Tuning a nanobody against an archaeal ferredoxin

The chemical problem at this site is that greasy side chains, exposed backbone and acidic groups lie close together. A binder has to cover the first while offering hydrogen-bond partners to the others, since polar groups are costly to bury unpaired. The target is a ferredoxin, or possibly one domain of it, from Candidatus Aenigmatarchaeota archaeon, and the binder is a nanobody. Nothing here is measured: the structures and the changes in binding all come from computation.

Target sequence: MSQNINEKYEHDRAARKTFKLRIIYNKKGCIAAGHCVLSDPYDFTLDEEFKADLKESKEGEGAQKGVFFKDIETTEPHLVMNAARTCTPKVIAVMDLETGKRIA

Starting nanobody: QVQLQESGGGLVQAGGSLRLSCAASGTISRIGLSGWYRQAPGKEREFVATIRSDGIAHYADSVKGRFTISRDNAKNTVYLQMNSLKPEDTAVYYCAVIEVLRGGSYSTYPYWGQGTQVTVSS

A model of the two together, with the target as the first chain:
Amino acid sequence: MSQNINEKYEHDRAARKTFKLRIIYNKKGCIAAGHCVLSDPYDFTLDEEFKADLKESKEGEGAQKGVFFKDIETTEPHLVMNAARTCTPKVIAVMDLETGKRIA
Amino acid sequence: QVQLQESGGGLVQAGGSLRLSCAASGTISRIGLSGWYRQAPGKEREFVATIRSDGIAHYADSVKGRFTISRDNAKNTVYLQMNSLKPEDTAVYYCAVIEVLRGGSYSTYPYWGQGTQVTVSS
Repeated sequence: MSQNINEKYEHDRAARKTFKLRIIYNKKGCIAAGHCVLSDPYDFTLDEEFKADLKESKEGEGAQKGVFFKDIETTEPHLVMNAARTCTPKVIAVMDLETGKRIA
Repeated sequence: QVQLQESGGGLVQAGGSLRLSCAASGTISRIGLSGWYRQAPGKEREFVATIRSDGIAHYADSVKGRFTISRDNAKNTVYLQMNSLKPEDTAVYYCAVIEVLRGGSYSTYPYWGQGTQVTVSS
């Protein structure tokens, strides 16, 4: 994972920028480790099997069934980015909607 | 209502061991998920370990094989055994707990402790 991308978003966060992000969560791959809820309780909650649910999200259709999508605006992007970075097998993706690039 | 208090931190030489405790006080039903996080000066809070109420644990790669998370349900306490400590482990360690409420649902927000300092000298 590129260190330069993380450094860029740390600089932008220090300037108190509002980020427009898309959270993409593949629940089928969740290993029920729980740290995404501890890292970002504003976006994730636990279900009865210790898997995360993405709050206020929309499930995809067809081939994207089991994948959940949520767009947020935040001044604290580090919460969801930390959830995504520590998630193994990497079932959470975070997209920057202004640049179109994946940032975690 | 619920307060978490970490203890067991301190100064230790590299290669040494410490055992952290996180005791829950107040009115708590059951602990569903517990975790340890750490934050070094100037850095973001970093995941260390989690343990589920069924005993299944997960660890950050940087601590696998050196740290062990465990729980004692009778005491509502979560532990972090830290062996083979390195200067890079120096941080304030925070515990977090998600409660299982009546009806079986999980609390909306985790409870966090105030932190305990661990300093590993070379």

Numbering runs sequentially along each chain, not by an antibody scheme. At the start, binder Leu33 (CDR1) and Ile98 (CDR3) lie against target Leu38 and Leu46, CDR2 meets the backbone of target Ala32 and Ala33, and framework Tyr37 and Phe47 meet target His35. Each trial makes its swaps in the reference, meaning the best design so far.

Trial 1. Arg52Trp, in CDR2, is predicted to diminish binding. The arginine hydrogen-bonds to the backbone of target Ala32 and rests against target Phe50. The variant has no reliably modelled pose, so its contacts are unknown, but a rigid indole may be unable to do both jobs of a long, flexible arginine.

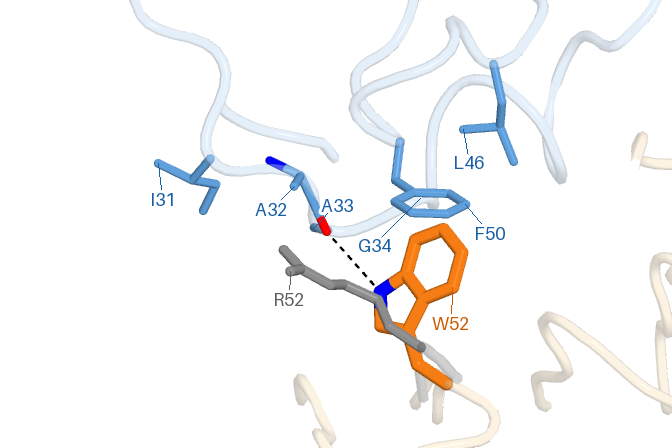
Arg52Trp near target Ala32 and Phe50, with the old side chain gray, the new one orange and target residues blue. Dashes in these pictures mark polar contacts in a single prediction; the discussion ignores those that don't recur across predictions.

Trial 2. Arg52Met is expected to be a much weaker binder, again with an uncertain pose. Methionine is flexible and could in principle lie against target Phe50, but it has neither charge nor hydrogen-bond donors. Flexibility alone seems not to replace arginine.

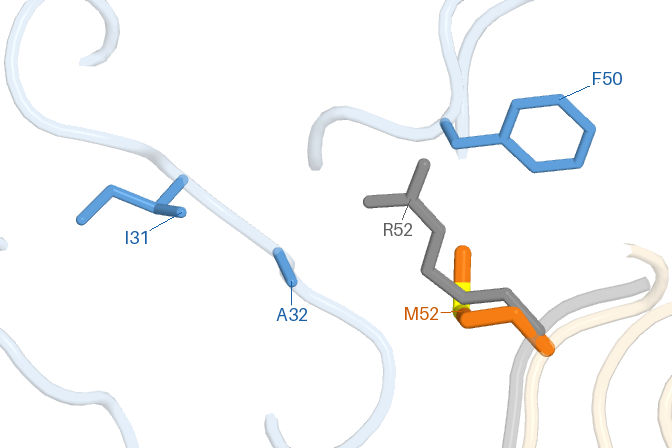
Arg52Met beside target Ile31, Ala32 and Phe50.

Trial 3. With Arg52Gly + Tyr106Trp, predicted binding is greatly reduced. Glycine removes the side chain at 52, while tryptophan enlarges a CDR3 ring that sits against target Leu46, Asp47 and Phe50. No dependable pose emerges, and the two effects cannot be separated.

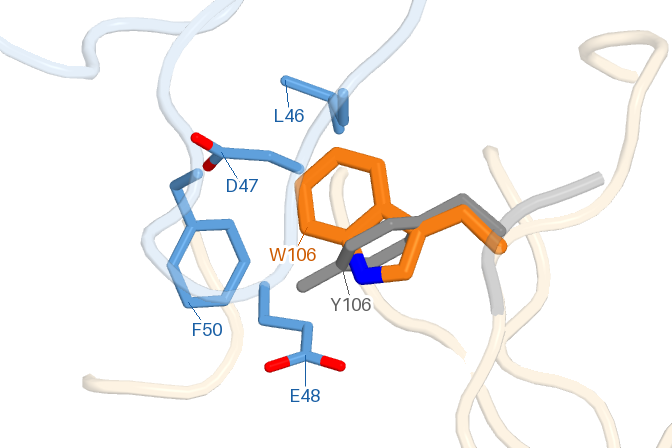
Tyr106Trp laid onto the earlier pose, near target Leu46, Asp47, Glu48 and Phe50.

Trial 4. Leu101Gln, in CDR3, leaves predicted binding essentially unchanged. The leucine has no consistent partner, and the glutamine only grazes target Glu48. The pose moves, costing binder Thr50 and Arg52 their hydrogen bonds to the target backbone and binder His58 its contact with target Ala33. Those contacts are apparently not indispensable. The starting design remains the reference.

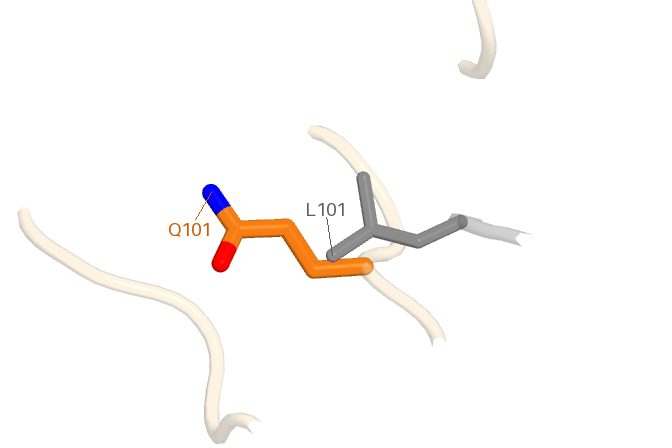
Leu101Gln, with no target residue near enough to be drawn.

Trial 5. Tyr109Arg, also in CDR3, is expected to bind about as well as the reference. The tyrosine lies on target Pro41 and Tyr42, whereas the arginine finds no lasting partner. Meanwhile binder His58 gains packing and a backbone hydrogen bond with target Ile31. Either that compensates or the ring contributes little. The swap is not kept.

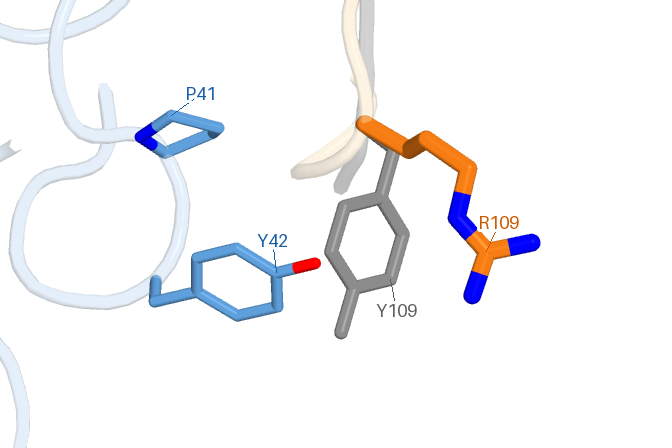
Tyr109Arg next to target Pro41 and Tyr42.

Trial 6. Arg52Lys + Tyr109Thr makes for a weaker predicted binder, with no trustworthy pose. Lysine keeps the charge at 52 but lacks arginine's flat guanidinium, and threonine gives up the ring against target Pro41 and Tyr42. Since trial 5 tolerates losing that ring, lysine is the likelier cause, though it is not tested alone.

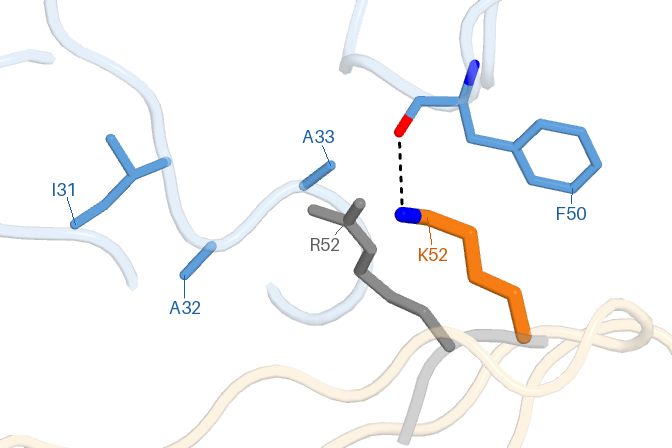
Arg52Lys near target Ile31, Ala32, Ala33 and Phe50.

Trial 7. Thr50Arg + Arg52Phe is predicted to diminish binding sharply. Both original CDR2 residues hydrogen-bond to the target backbone, at Ala33 and Ala32 respectively. Phenylalanine cannot do that, and arginine may be too long for the threonine's place. With the pose unresolved, all we can say is that a nearby arginine does not rescue this variant.

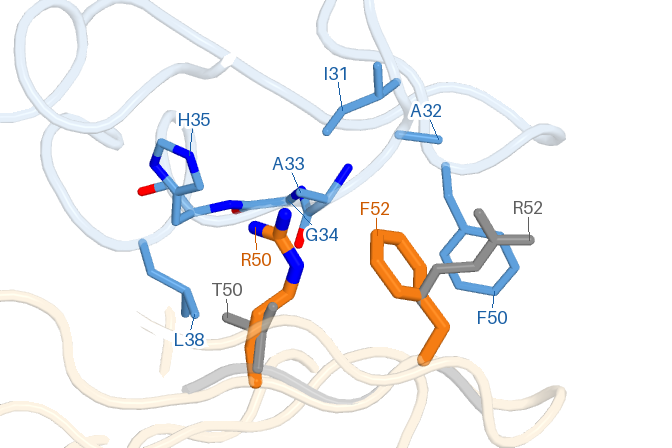
Thr50Arg + Arg52Phe laid onto the earlier pose, near target Ala32, Ala33, His35 and Phe50.

Trial 8. Gly32Ser, in CDR1, is predicted to boost binding. The glycine brushes target Phe50, and the serine only brushes Phe50 and Leu46, which explains little. The pose shifts, however: binder Glu44 forms a salt bridge with target Arg85, binder Asp54 meets target Phe50, and binder Ala96 meets target Leu38. In exchange, binder Leu33 leaves target Leu38, binder Phe47 leaves target Thr86, and binder Tyr37 loses its hydrogen bond to the target His35 backbone. Serine may restrict the loop and so favor this seating. This becomes the reference.

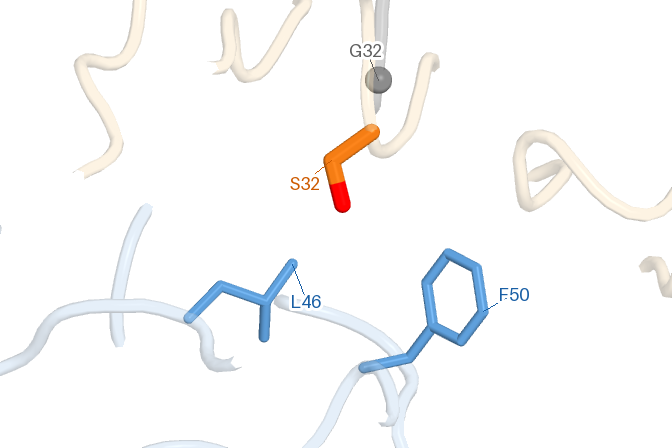
Gly32Ser beside target Leu46 and Phe50.

Trial 9. Arg52Met, now on the Ser32 background, again greatly reduces predicted binding and leaves the pose undefined. In this reference the arginine's only steady contact is with target Phe50, so the Ala32 hydrogen bond cannot be the whole story. A guanidinium against the aromatic ring, or positive charge near an acidic surface, may be what counts.

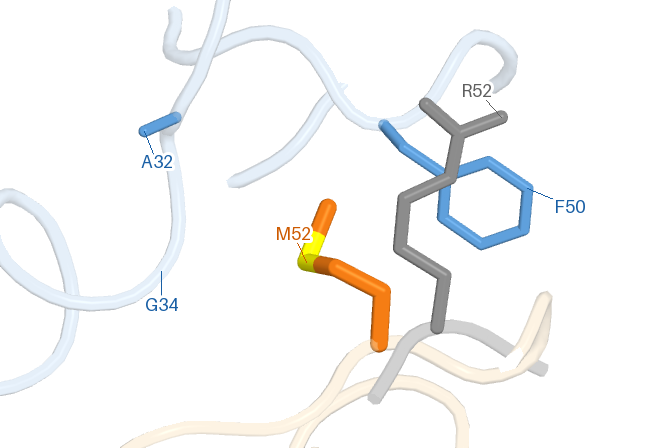
Arg52Met near target Ala32, Gly34 and Phe50.

Trial 10. Ser53Gly + Ala96Pro is expected to be a weaker binder. Position 53 in CDR2 still just skims target Phe50, and position 96 at the base of CDR3 still meets target Leu38. The three contacts given up in trial 8 return, but binder Asp54 leaves target Phe50 and binder Tyr106 leaves target Asp47 and Glu48. Both swaps alter backbone freedom, so either could be disturbing the loops.

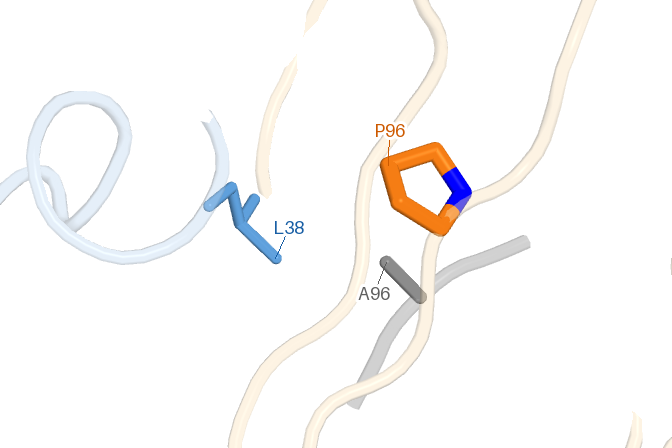
Ala96Pro against target Leu38.

Trial 11. For Thr50Val + Thr108His, predicted binding is reduced by a wide margin, and no reliable pose is found. Binder Thr50 has no steady contact in this reference. Thr108, in CDR3, hydrogen-bonds to target Thr45 and the backbone of Leu46, and also packs against Leu46. A bulkier histidine may not fit that arrangement, though the valine could contribute too.

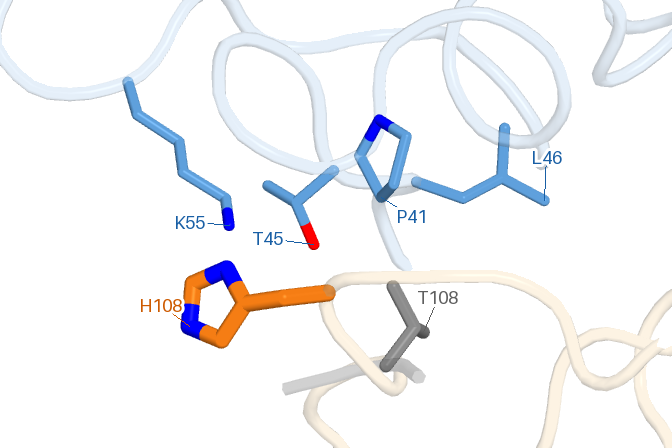
Thr108His laid onto the earlier pose, near target Pro41, Thr45, Leu46 and Lys55.

Trial 12. Thr108Ile alone is predicted to diminish binding. Isoleucine keeps the branched shape and packs against target Val37 and Thr45, but both hydrogen bonds disappear, as does the contact between binder Asp54 and target Phe50. This suggests that a small hydroxyl suits the edge of the target strand better than extra hydrocarbon.

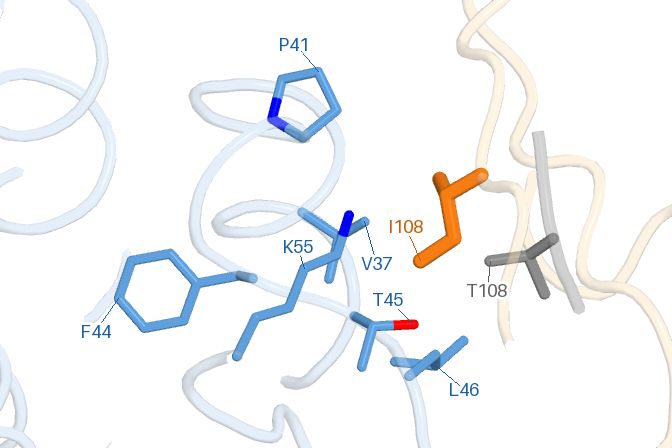
Thr108Ile, with the old binder laid onto the new pose, near target Val37, Thr45 and Leu46.

Trial 13. With Ile31Lys, in CDR1, predicted binding is improved. The isoleucine has no regular partner, while the lysine hydrogen-bonds to the backbone of target Glu48. No salt bridge appears, but positive charge plausibly suits this acidic loop. As the pose shifts, binder Tyr37 and Thr50 regain their hydrogen bonds to the target backbone, and binder His58 returns to target Ala33. Binder Asp54, Ala96 and Tyr106 lose contact with target Phe50, Leu38 and Asp47 respectively. The reference now carries Lys31 and Ser32.

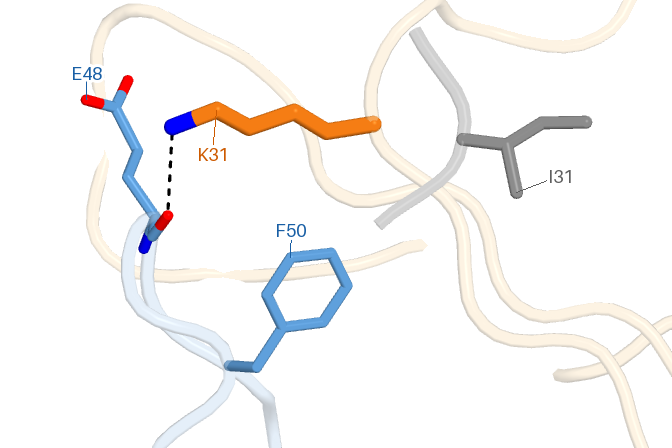
Ile31Lys near target Glu48 and Phe50.

Trial 14. Arg52Met + Leu101Gln is expected to be a weaker binder. This time methionine does lie against target Phe50, and Gln101 trades leucine's glancing contact with target Glu48 for a main-chain hydrogen bond with target Leu46. Binder Thr50 and Gly103 lose hydrogen bonds to target Ala33 and Glu48, although an unfavorable approach of binder Glu44 to target Glu10 also goes. Given the earlier methionine results, I suspect position 52, where packing alone seems insufficient.

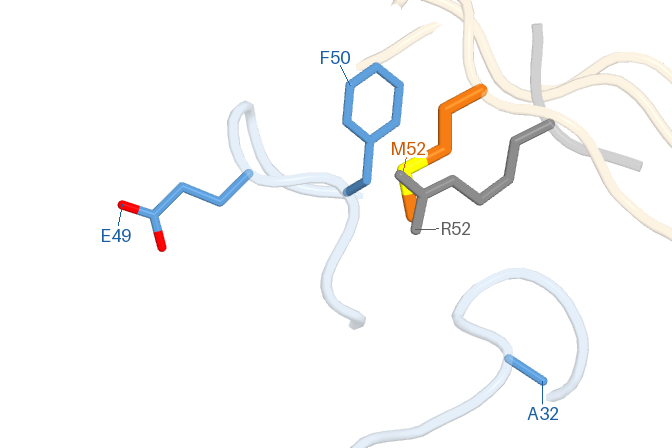
Arg52Met near target Ala32, Glu49 and Phe50.

Trial 15. Tyr106Arg has no appreciable effect on predicted binding. The tyrosine now rests on target Thr45, while the arginine only lightly touches Thr45 and Leu46 and forms no salt bridge. The ring seems dispensable in this pose, and added charge brings no evident gain. The reference keeps Tyr106.

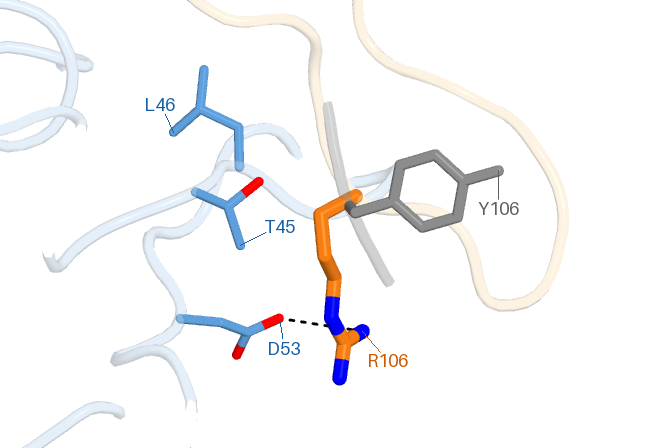
Tyr106Arg near target Thr45, Leu46 and Asp53.

Trial 16. Leu101Gln + Pro110Tyr, both in CDR3, is expected to be a stronger binder. Gln101 packs against target Thr45 and pairs its backbone with that of Leu46, where leucine only grazed Glu48. Tyr110 covers target Leu38 and Pro41 as the proline did, but with a larger ring. The pose shifts: binder Arg45 packs against and hydrogen-bonds to target His35, binder Ala96 returns to target Leu38, and binder Glu44 moves away from the like charge of target Glu10. Binder Leu33 loses target Gly34, and binder Tyr37 loses its hydrogen bond to target His35. Neither swap is tested alone on this background, so the credit belongs to the pair, and both are kept.

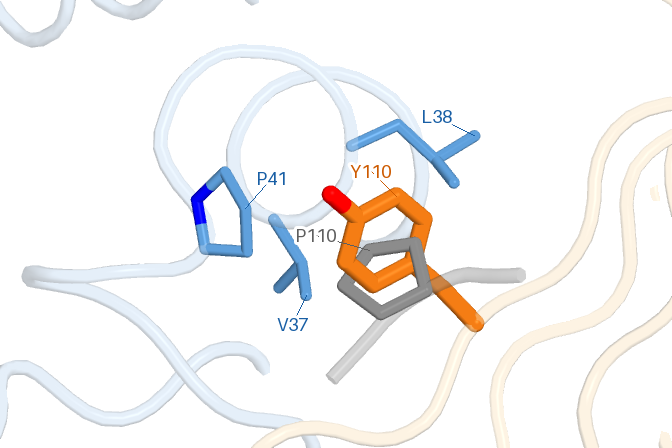
Pro110Tyr beside target Val37, Leu38 and Pro41.

The best design overall is therefore Ile31Lys + Gly32Ser + Leu101Gln + Pro110Tyr. It is predicted to bind far more strongly than the start, with a confidently modelled interface.

Final nanobody: QVQLQESGGGLVQAGGSLRLSCAASGTISRKSLSGWYRQAPGKEREFVATIRSDGIAHYADSVKGRFTISRDNAKNTVYLQMNSLKPEDTAVYYCAVIEVQRGGSYSTYYYWGQGTQVTVSS

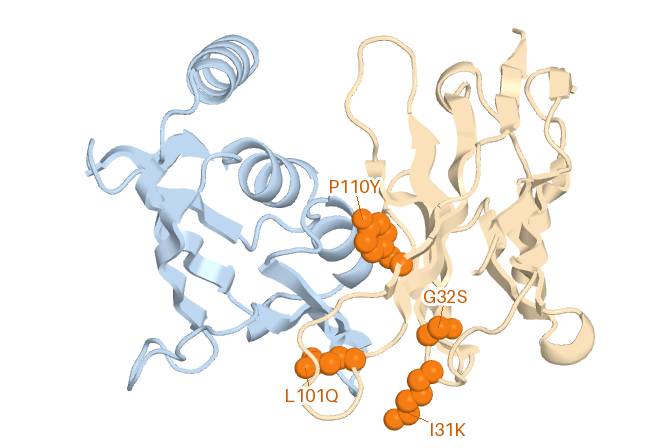
The final complex, with the target pale blue, the binder pale orange and the side chains that differ from the start as orange spheres.

So what does this target want? The predictions favor nonpolar cover for target Val37, Leu38, Pro41 and Leu46, supplied among them by binder Leu33, Tyr37, Ala96, Ile98, Val100, Tyr110 and Trp112. Beside that patch they favor polar pairing. Binder Gln101 bonds through its main chain to target Leu46, and Thr108 hydrogen-bonds to target Thr45 and Lys55 and the backbone of Pro41 and Phe44. The framework takes part too, with binder Glu44 opposite target Arg85 and binder Arg45 bonding to target His35 and Ser39. In CDR1, lysine at 31 and serine at 32 are favored, perhaps indirectly, since neither holds a steady contact in the final pose.

Above all, the predictions favor keeping binder Arg52 against target Phe50, as every variant that replaces it is expected to bind more weakly. They also argue against a larger or purely greasy side chain at binder position 108. Binder positions 106 and 109 look more forgiving, each accepting arginine with little predicted change.